# Reading a nanobody interface on a bacterial GAF domain

A single lysine stands at the centre of this site, on a helix of the target, with its positive charge exposed and greasy side chains close by. A binder that settles here has to answer the charge and cover the grease at once. The target is a GAF domain-containing protein from bacteria, and the binder is a nanobody. The structures and the verdicts on binding described here were all computed; none was measured at the bench.

The target sequence: MHINPERSDRPDYDLLVRQVTSVLEGERDLTANASQFSALVYDTLSSLNWAGFYFTVPSKKGEGQDLLVGPFQGKPACARIPFGRGVCGTTAVKRETIVVPDVHAFPGHIACDSASASEIVIPVIKDDKLIGVFDIDSPKPDRFSEEDRAGLEAMLAAFIAATDF

The starting nanobody: QVQLVESGGGLVQAGGSLRLSCAASRSDFSFIVMGWYRQAPGKQRELVADIFRGGWIRYADSVKGRFTIARDNAKNTAYLQMNSLKPEDTAVYYCNAILDDDSATLLWGQGTQVTVSS

Predicted structure:
Amino acid sequence: MHINPERSDRPDYDLLVRQVTSVLEGERDLTANASQFSALVYDTLSSLNWAGFYFTVPSKKGEGQDLLVGPFQGKPACARIPFGRGVCGTTAVKRETIVVPDVHAFPGHIACDSASASEIVIPVIKDDKLIGVFDIDSPKPDRFSEEDRAGLEAMLAAFIAATDF
Amino acid sequence: QVQLVESGGGLVQAGGSLRLSCAASRSDFSFIVMGWYRQAPGKQRELVADIFRGGWIRYADSVKGRFTIARDNAKNTAYLQMNSLKPEDTAVYYCNAILDDDSATLLWGQGTQVTVSS
Repeated sequence: MHINPERSDRPDYDLLVRQVTSVLEGERDLTANASQFSALVYDTLSSLNWAGFYFTVPSKKGEGQDLLVGPFQGKPACARIPFGRGVCGTTAVKRETIVVPDVHAFPGHIACDSASASEIVIPVIKDDKLIGVFDIDSPKPDRFSEEDRAGLEAMLAAFIAATDF
Repeated sequence: QVQLVESGGGLVQAGGSLRLSCAASRSDFSFIVMGWYRQAPGKQRELVADIFRGGWIRYADSVKGRFTIARDNAKNTAYLQMNSLKPEDTAVYYCNAILDDDSATLLWGQGTQVTVSS
């Protein structure tokens, strides 16, 4: 008998996109949907140690913007990351997904969890506005393939479509 | 105001090489990352390569093994060595960079045309 696995090295991203749409149907609240999305990603992909959102807020130190931690799964993380710093902060400025096969080689990596070895960060953009980023960490190096990037971007697009910002 | 100026574009036969340069107009700034993007007619702008101050590099899959990015931090300059050029590499190539300032300002150059003839 095969137990239905909740985590996979080779996820079926077409199915997962449909699952995001179904899980989020009927609710449009950002906090609720970001919490459910983070949990779904964390539950369905193998070898993750963190999955969660950071949201764009004004900088504490003056001009500019910061990323402030939102709903997530995993251990406590950095609460605030300035734009341009770390993988998350660079993603916010570039507005494109960054895949890091080895976080220890990334200059200015913010080591919020020393167990992380690889990372993918996807910008959350609605109507040309940067809402924040979705950050996923793994203790395995080179965890995130091109297929993972495309699949996760598609899942995030379903979350964005279902959510009011 | 800091401006990025690309140079080194031109016409080259397939299989040839070109080296692009992207220089900042001032030397009193530091950049977190410098990179190259390209845009072919009728297509969206796409990443070619990024290089961070500490030497971390990423490449688009379509150019891996053929293109090499480097930077000279003392000159605030990035270089893109393009080898084994194909007609599909024909595009306007844009430099960009993120300033190491409080706002993490993103700068774009004006672009330089690269044309690869078959």

Residues are numbered sequentially along each chain, not by an antibody scheme. The central lysine is the target's Lys94. In the starting model, the binder's Asp50 formed a salt bridge with it, Asn96 hydrogen-bonded to it, and Val33 and Ile98 packed against it. Nearby, the binder's Arg58 paired with the target's Glu96, while Phe52 and Trp56 covered the target's Phe106 and Pro107. On another side, the binder's Asp100 formed a salt bridge with the target's Arg85, and Ala104 rested on Phe83.

## The CDR2 loop over Phe106 and Pro107, and the CDR3 tip

The first candidate carried Gly54Tyr, in CDR2. The glycine made only a glancing contact with the target's Pro107. As for Gly54Tyr, the binder ended up predicted to bind worse, and the incumbent stayed. The tyrosine did pack on Pro107, so the contacts alone don't account for the loss. A bulky side chain may have cost the loop the flexibility that glycine allows.

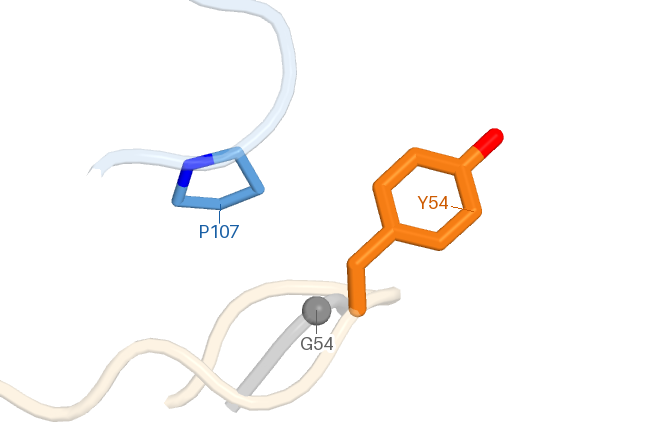
Gly54Tyr beside the target's Pro107, with the old side chain in gray, the new one in orange and the target residue in blue. Throughout, dashed lines are the polar contacts of just the one model drawn; the discussion ignores those that don't recur across predictions.

The next candidate combined Phe52Pro in CDR2 with Asp102Glu and Ser103Gly in CDR3. Phe52 had packed on the target's Thr90, Phe106 and Pro107; Asp102 lightly met Glu63, and Ser103 lay against Glu63 and Gly64. With the three substitutions present, the binder's hold on the target was predicted to loosen greatly. The incumbent was kept. No reliable placement emerged for the new side chains, so their contacts can't be read. Proline's loss of the aromatic ring is a plausible contributor, but the blame can't be divided.

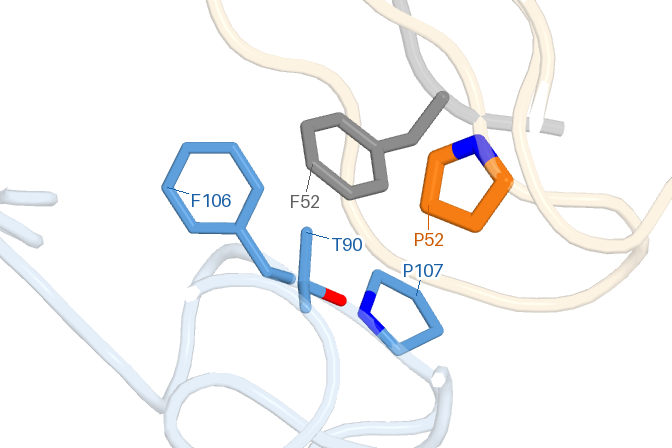
Phe52Pro, shown with the target's Thr90, Phe106 and Pro107.

Ala104Ile, in CDR3, was then tried alone. The alanine packed on the target's Phe83. After Ala104Ile, the binder showed a predicted loss in affinity relative to the incumbent, which remained in place. The isoleucine still packed on Phe83, and the binder's Asp61 moved away from the target's like-charged Glu146, which should not have hurt. The larger, branched side chain was probably a poorer fit in a space that suited alanine.

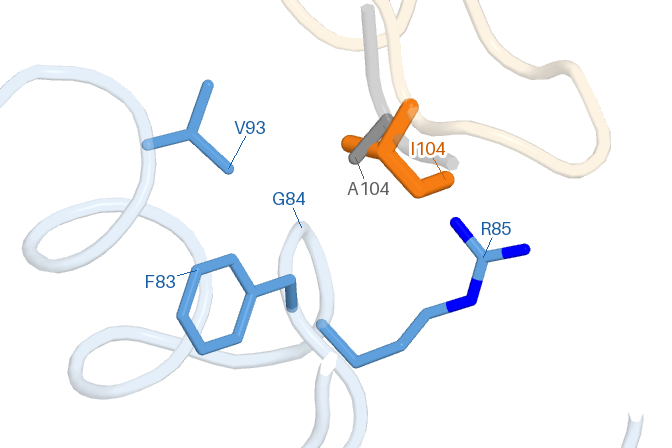
Ala104Ile near the target's Phe83, Gly84, Arg85 and Val93.

Another candidate changed CDR2 at three places: Phe52Met, Trp56Ala and Arg58Asn. Phe52 covered Thr90, Phe106 and Pro107; Trp56 packed on Val100, Ala105, Phe106 and Pro107; Arg58 formed a salt bridge with Glu96, hydrogen-bonded to the backbone of Thr97 and packed on Ile98. As for this trio, the binder ended up predicted to bind far worse, and the incumbent stood. The model gave no dependable position for the replacements. Together they removed two aromatic rings and a positive charge, a likely source of the loss, though no single substitution can be held responsible.

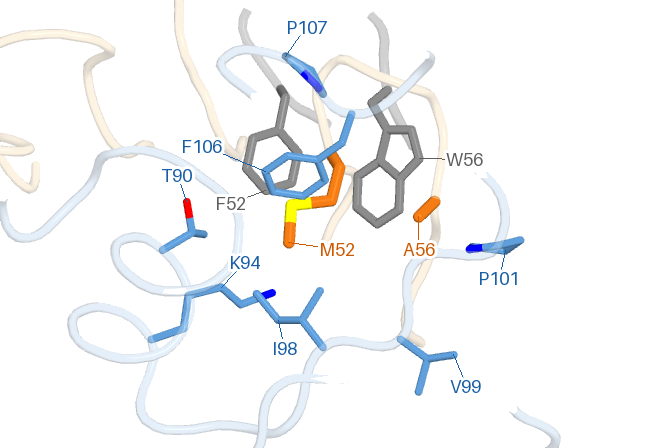
Phe52Met and Trp56Ala, with the target's Thr90, Lys94, Ile98, Val99, Pro101, Phe106 and Pro107.

## Around Arg85 and Phe83

Arg53Lys came next, in CDR2. The binder's arginine sat close to the target's Arg85, positive beside positive. With Arg53Lys present, the binder's hold on the target was predicted to tighten. This candidate became the incumbent, so Lys53 was carried forward. The lysine kept no lasting contact with the target, which suggests that the benefit came from easing a repulsion rather than from making a new bond.

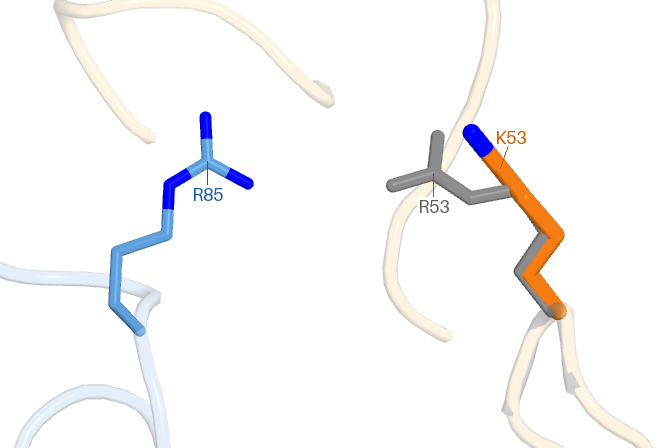
Arg53Lys and the target's Arg85.

On that background, a candidate joined Val33Phe in CDR1 to Asp101Thr and Ala104Gly in CDR3. Val33 packed on the target's Lys94, Asp101 grazed Arg85, and Ala104 packed on Phe83. After these substitutions, the binder showed a large predicted loss in affinity relative to the incumbent, which was retained. The new side chains had no trustworthy placement. Removing a negative charge near Arg85 could have contributed, but the three effects remain tangled.

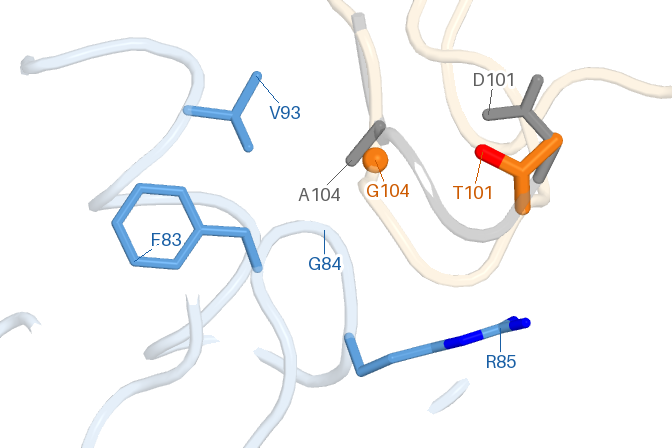
Ala104Gly and Asp101Thr near the target's Phe83, Gly84, Arg85 and Val93.

Ser103Asp tested the CDR3 tip on its own. In the incumbent, Ser103 had no lasting contact with the target. As for Ser103Asp, the binder ended up predicted to bind worse, and the serine stayed. The aspartate lightly touched the target's Glu63 and Gly64. Elsewhere, the binder's Arg58 came near the like-charged Lys94, and its Leu106 gained packing on Val93. Placing an acid beside Glu63 probably introduced repulsion.

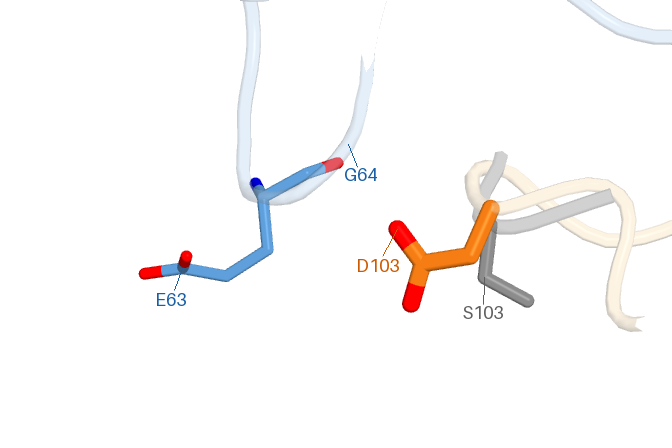
Ser103Asp beside the target's Glu63 and Gly64.

Ala104Gly was then examined alone, where the alanine packed on Phe83. With Ala104Gly present, the binder's hold on the target was predicted to loosen, so the incumbent was unchanged. The glycine made only faint contact with Phe83, Gly84 and Val93, even as the binder's Leu106 gained packing on Val93. The likely reason is the loss of alanine's small nonpolar side chain against the Phe83 ring.

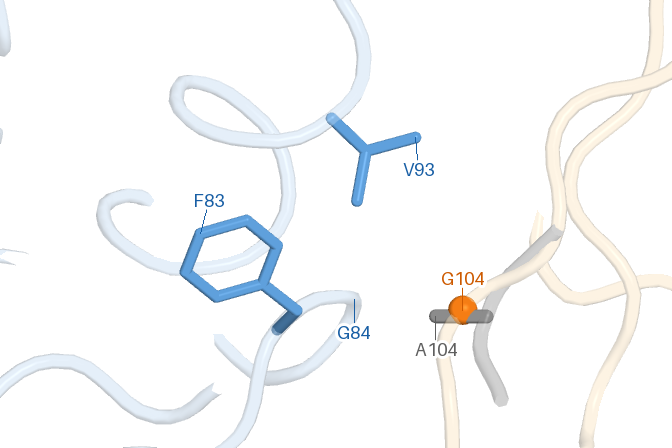
Ala104Gly with the target's Phe83, Gly84 and Val93.

## Lys94 and the neighbouring Glu63 loop

Asn96Gln, in CDR3, addressed the central lysine. The asparagine hydrogen-bonded to the target's Lys94. After Asn96Gln, the binder showed a predicted gain in affinity over the incumbent and replaced it, carrying Gln96 forward alongside Lys53. The glutamine also hydrogen-bonded to Lys94. Leu106 gained packing on Val93, while Arg58 lost its hydrogen bond to the backbone of Thr97 and approached Lys94; Asp61 no longer sat near Glu146. Glutamine's extra length may have suited Lys94 better, though these mixed changes don't prove it.

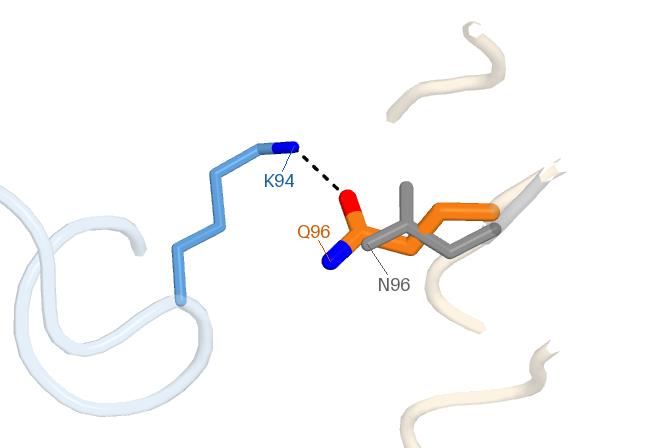
Asn96Gln at the target's Lys94.

A candidate with Phe52Leu returned to CDR2. Phe52 still packed on the target's Thr90, Phe106 and Pro107. As for Phe52Leu, the binder ended up predicted to bind far worse, and Phe52 was kept. Leucine packed on Phe106 and Pro107 but lost Thr90. It is greasy but has no flat aromatic ring, and that reduced coverage probably mattered.

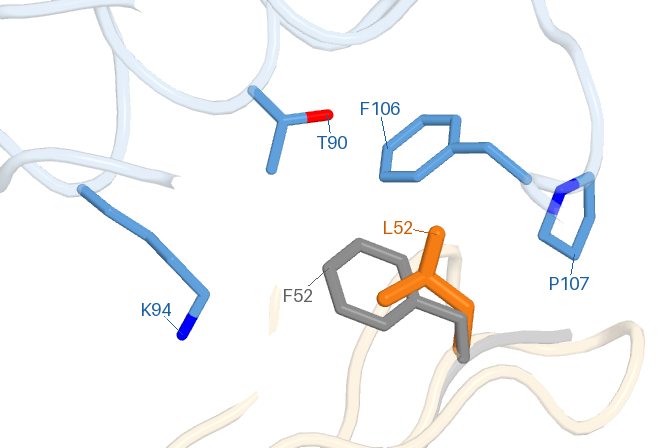
Phe52Leu among the target's Thr90, Lys94, Phe106 and Pro107.

Ser103Asp was tried again, now with Gln96 in place. The serine still had no lasting contact. With Ser103Asp present, the binder's hold on the target was again predicted to loosen, leaving the incumbent as it was. The aspartate once more skimmed Glu63 and Gly64, consistent with an unfavorable meeting of two negative charges.

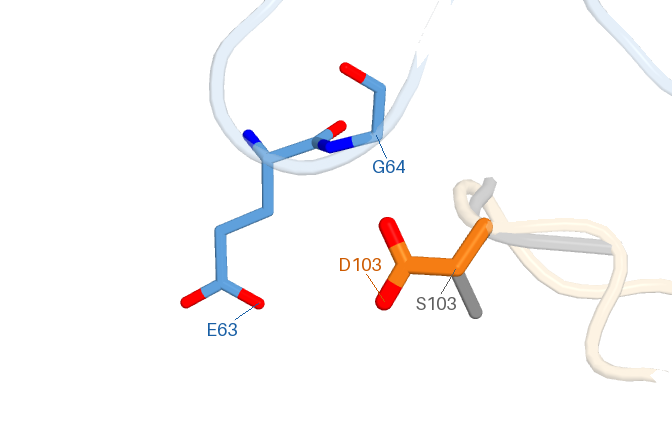
Ser103Asp, in the Gln96 background, with the target's Glu63 and Gly64.

## From Thr90 to Phe106

The following candidate brought together Phe52Trp, Ser103Asp and Ala104Gly. Phe52 packed on Thr90, Phe106 and Pro107, Ser103 lacked a steady contact, and Ala104 packed on Phe83. After this combination, the binder showed a large predicted loss in affinity relative to the incumbent, which held its place. Trp52 packed on Thr90, Ile98 and Phe106, but the binder's Trp56 lost its packing on Ala105 and Pro107. Asp103 brushed Gly64 and Phe83, and Gly104 touched Phe83, Gly84 and Val93 only lightly. An added negative charge and a lost nonpolar group probably contributed; the tryptophan's own effect was hidden.

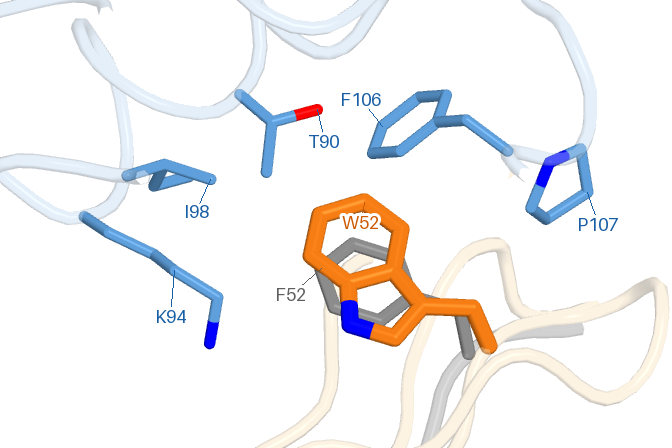
Phe52Trp with the target's Thr90, Lys94, Ile98, Phe106 and Pro107.

Ala104Gly was also repeated by itself in the Gln96 background, where Ala104 still packed on Phe83. As for Ala104Gly, the binder ended up predicted to bind worse, and the alanine remained. The glycine again had only slight contact with Phe83, Gly84 and Val93. The backbone of the binder's Asp101 gained a hydrogen bond to Arg85, but this evidently did not make up for the likely loss of nonpolar contact.

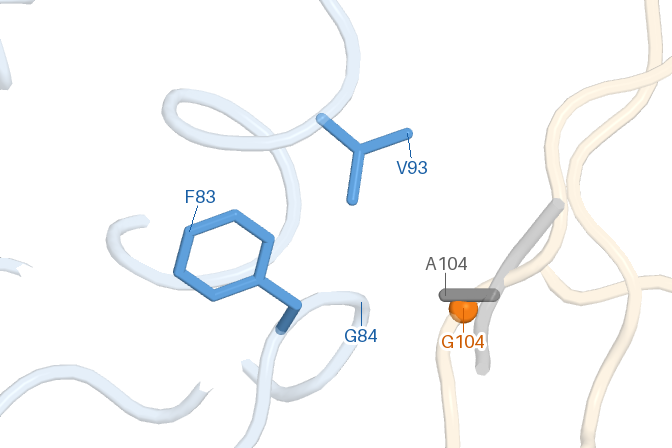
Ala104Gly, in the Gln96 background, near the target's Phe83, Gly84 and Val93.

Next came Asp50Trp and Trp56Met in CDR2, with Ala104Ile in CDR3. Asp50 formed the salt bridge with Lys94, although it also lay near the like-charged Glu96; Trp56 packed on Val100, Ala105, Phe106 and Pro107; Ala104 packed on Phe83. With all three substitutions present, the binder's hold on the target was predicted to loosen greatly, and the incumbent stayed. The new residues could not be placed with confidence. Tryptophan cannot replace aspartate's charge opposite Lys94, a probable part of the loss, but the shares cannot be separated.

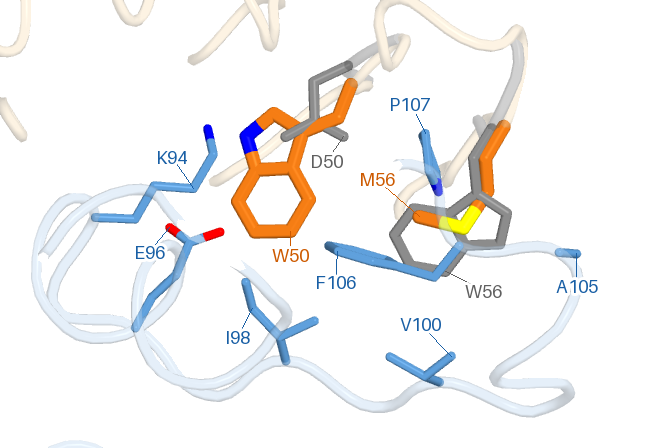
Trp56Met and Asp50Trp, laid onto the earlier design's pose, with the target's Lys94, Glu96, Ile98, Val100, Ala105, Phe106 and Pro107.

Phe52His put a smaller, more polar aromatic ring where Phe52 covered Thr90, Phe106 and Pro107. After Phe52His, the binder showed a large predicted loss in affinity relative to the incumbent, and phenylalanine was retained. Histidine packed only on Phe106. Its polarity and smaller size probably suited this nonpolar surface poorly.

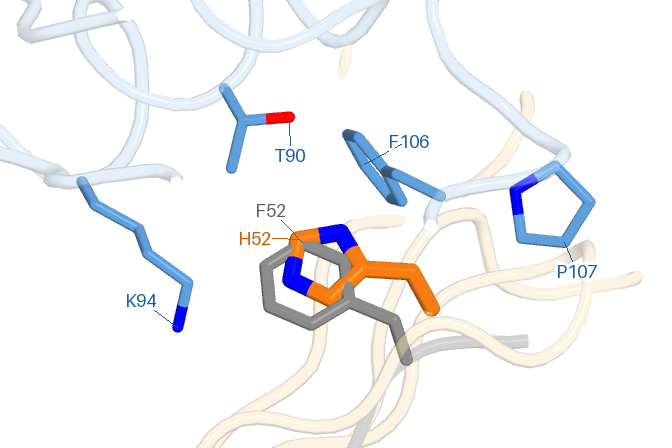
Phe52His with the target's Thr90, Lys94, Phe106 and Pro107.

## Where CDR1 and CDR2 meet Arg85 and Val87

A candidate then combined Ile32Leu in CDR1 with Phe52Trp and Lys53Glu in CDR2. Ile32 packed on the target's Gly84, Phe52 on Thr90, Phe106 and Pro107, and Lys53 had no lasting contact. As for this trio, the binder ended up predicted to bind better. It became the incumbent, with all three substitutions carried forward.

Leu32 packed on Gly84 and Arg85, Trp52 on Val87, Thr90, Ile98 and Phe106, and Glu53 formed a salt bridge with Arg85. Arg58 gained packing on Ile98, while Val33 lost its packing on Lys94 and Trp56 its packing on Pro107. Opposite charges at Arg85 offer a likely part of the reason, but this candidate alone could not apportion the gain.

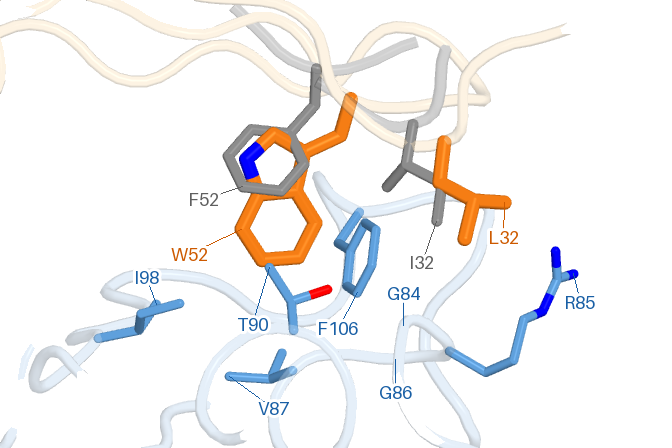
Phe52Trp and Ile32Leu with the target's Gly84, Arg85, Gly86, Val87, Thr90, Ile98 and Phe106.

Trp52Phe reversed one member of that trio, leaving Leu32 and Glu53 in place. Trp52 packed on Val87, Thr90, Ile98 and Phe106. With Trp52Phe present, the binder's hold on the target was predicted to loosen, so the incumbent kept its tryptophan. Phenylalanine packed on Thr90 and Phe106 but not on Val87 or Ile98. The larger aromatic surface of tryptophan therefore probably helped in this setting.

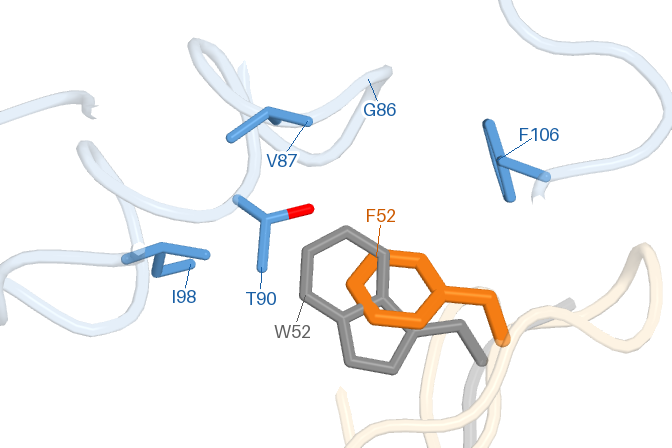
Trp52Phe with the target's Gly86, Val87, Thr90, Ile98 and Phe106.

## The assembled interface

The best design overall was the incumbent left standing, with Leu32, Trp52, Glu53 and Gln96 in place of the starting residues. It was predicted to bind far better than the starting nanobody, and its modelled interface was confident.

The best design: QVQLVESGGGLVQAGGSLRLSCAASRSDFSFLVMGWYRQAPGKQRELVADIWEGGWIRYADSVKGRFTIARDNAKNTAYLQMNSLKPEDTAVYYCQAILDDDSATLLWGQGTQVTVSS

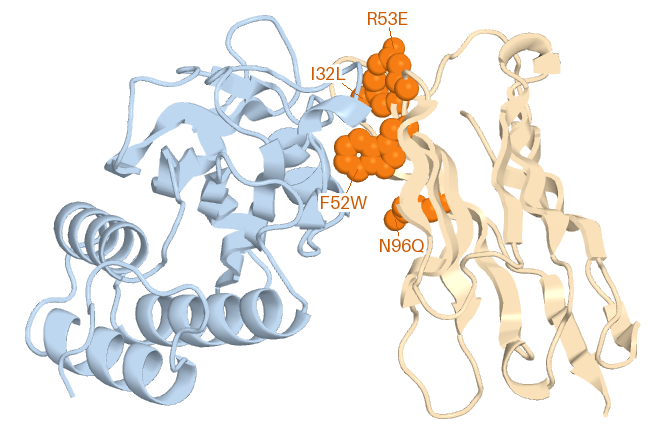
The whole complex, with the target in pale blue, the binder in pale orange and the side chains that differ from the start as orange spheres.

## What this target wants from a binder

The predictions favor a broad, nonpolar aromatic side chain at binder position 52, over the target's Thr90 and Phe106. Tryptophan did better than phenylalanine once Leu32 and Glu53 were present, and phenylalanine did far better than leucine or histidine. Proline and methionine appeared only in losing combinations.

At position 53, they favor avoiding arginine beside the target's Arg85. Lysine was an improvement, and glutamate, which can pair with Arg85, belongs to the best design, though its own share was never isolated. The same doubt applies to Leu32.

Opposite Lys94, a polar side chain at position 96 is favored, glutamine over asparagine. Asp50 supplies a matching negative charge and is worth keeping, as are Arg58 opposite Glu96 and Trp56 over Ala105 and Phe106. Those three were replaced only in combinations, so the case for each is suggestive.

Position 104 favors alanine against Phe83: glycine and isoleucine each did worse alone. At position 103, serine is favored over aspartate, which brings negative charge towards Glu63. Gly54 is best left alone, since tyrosine gained a contact there and still lost predicted affinity. That is a broader caution too: on this surface, an added contact did not guarantee a better predicted binder.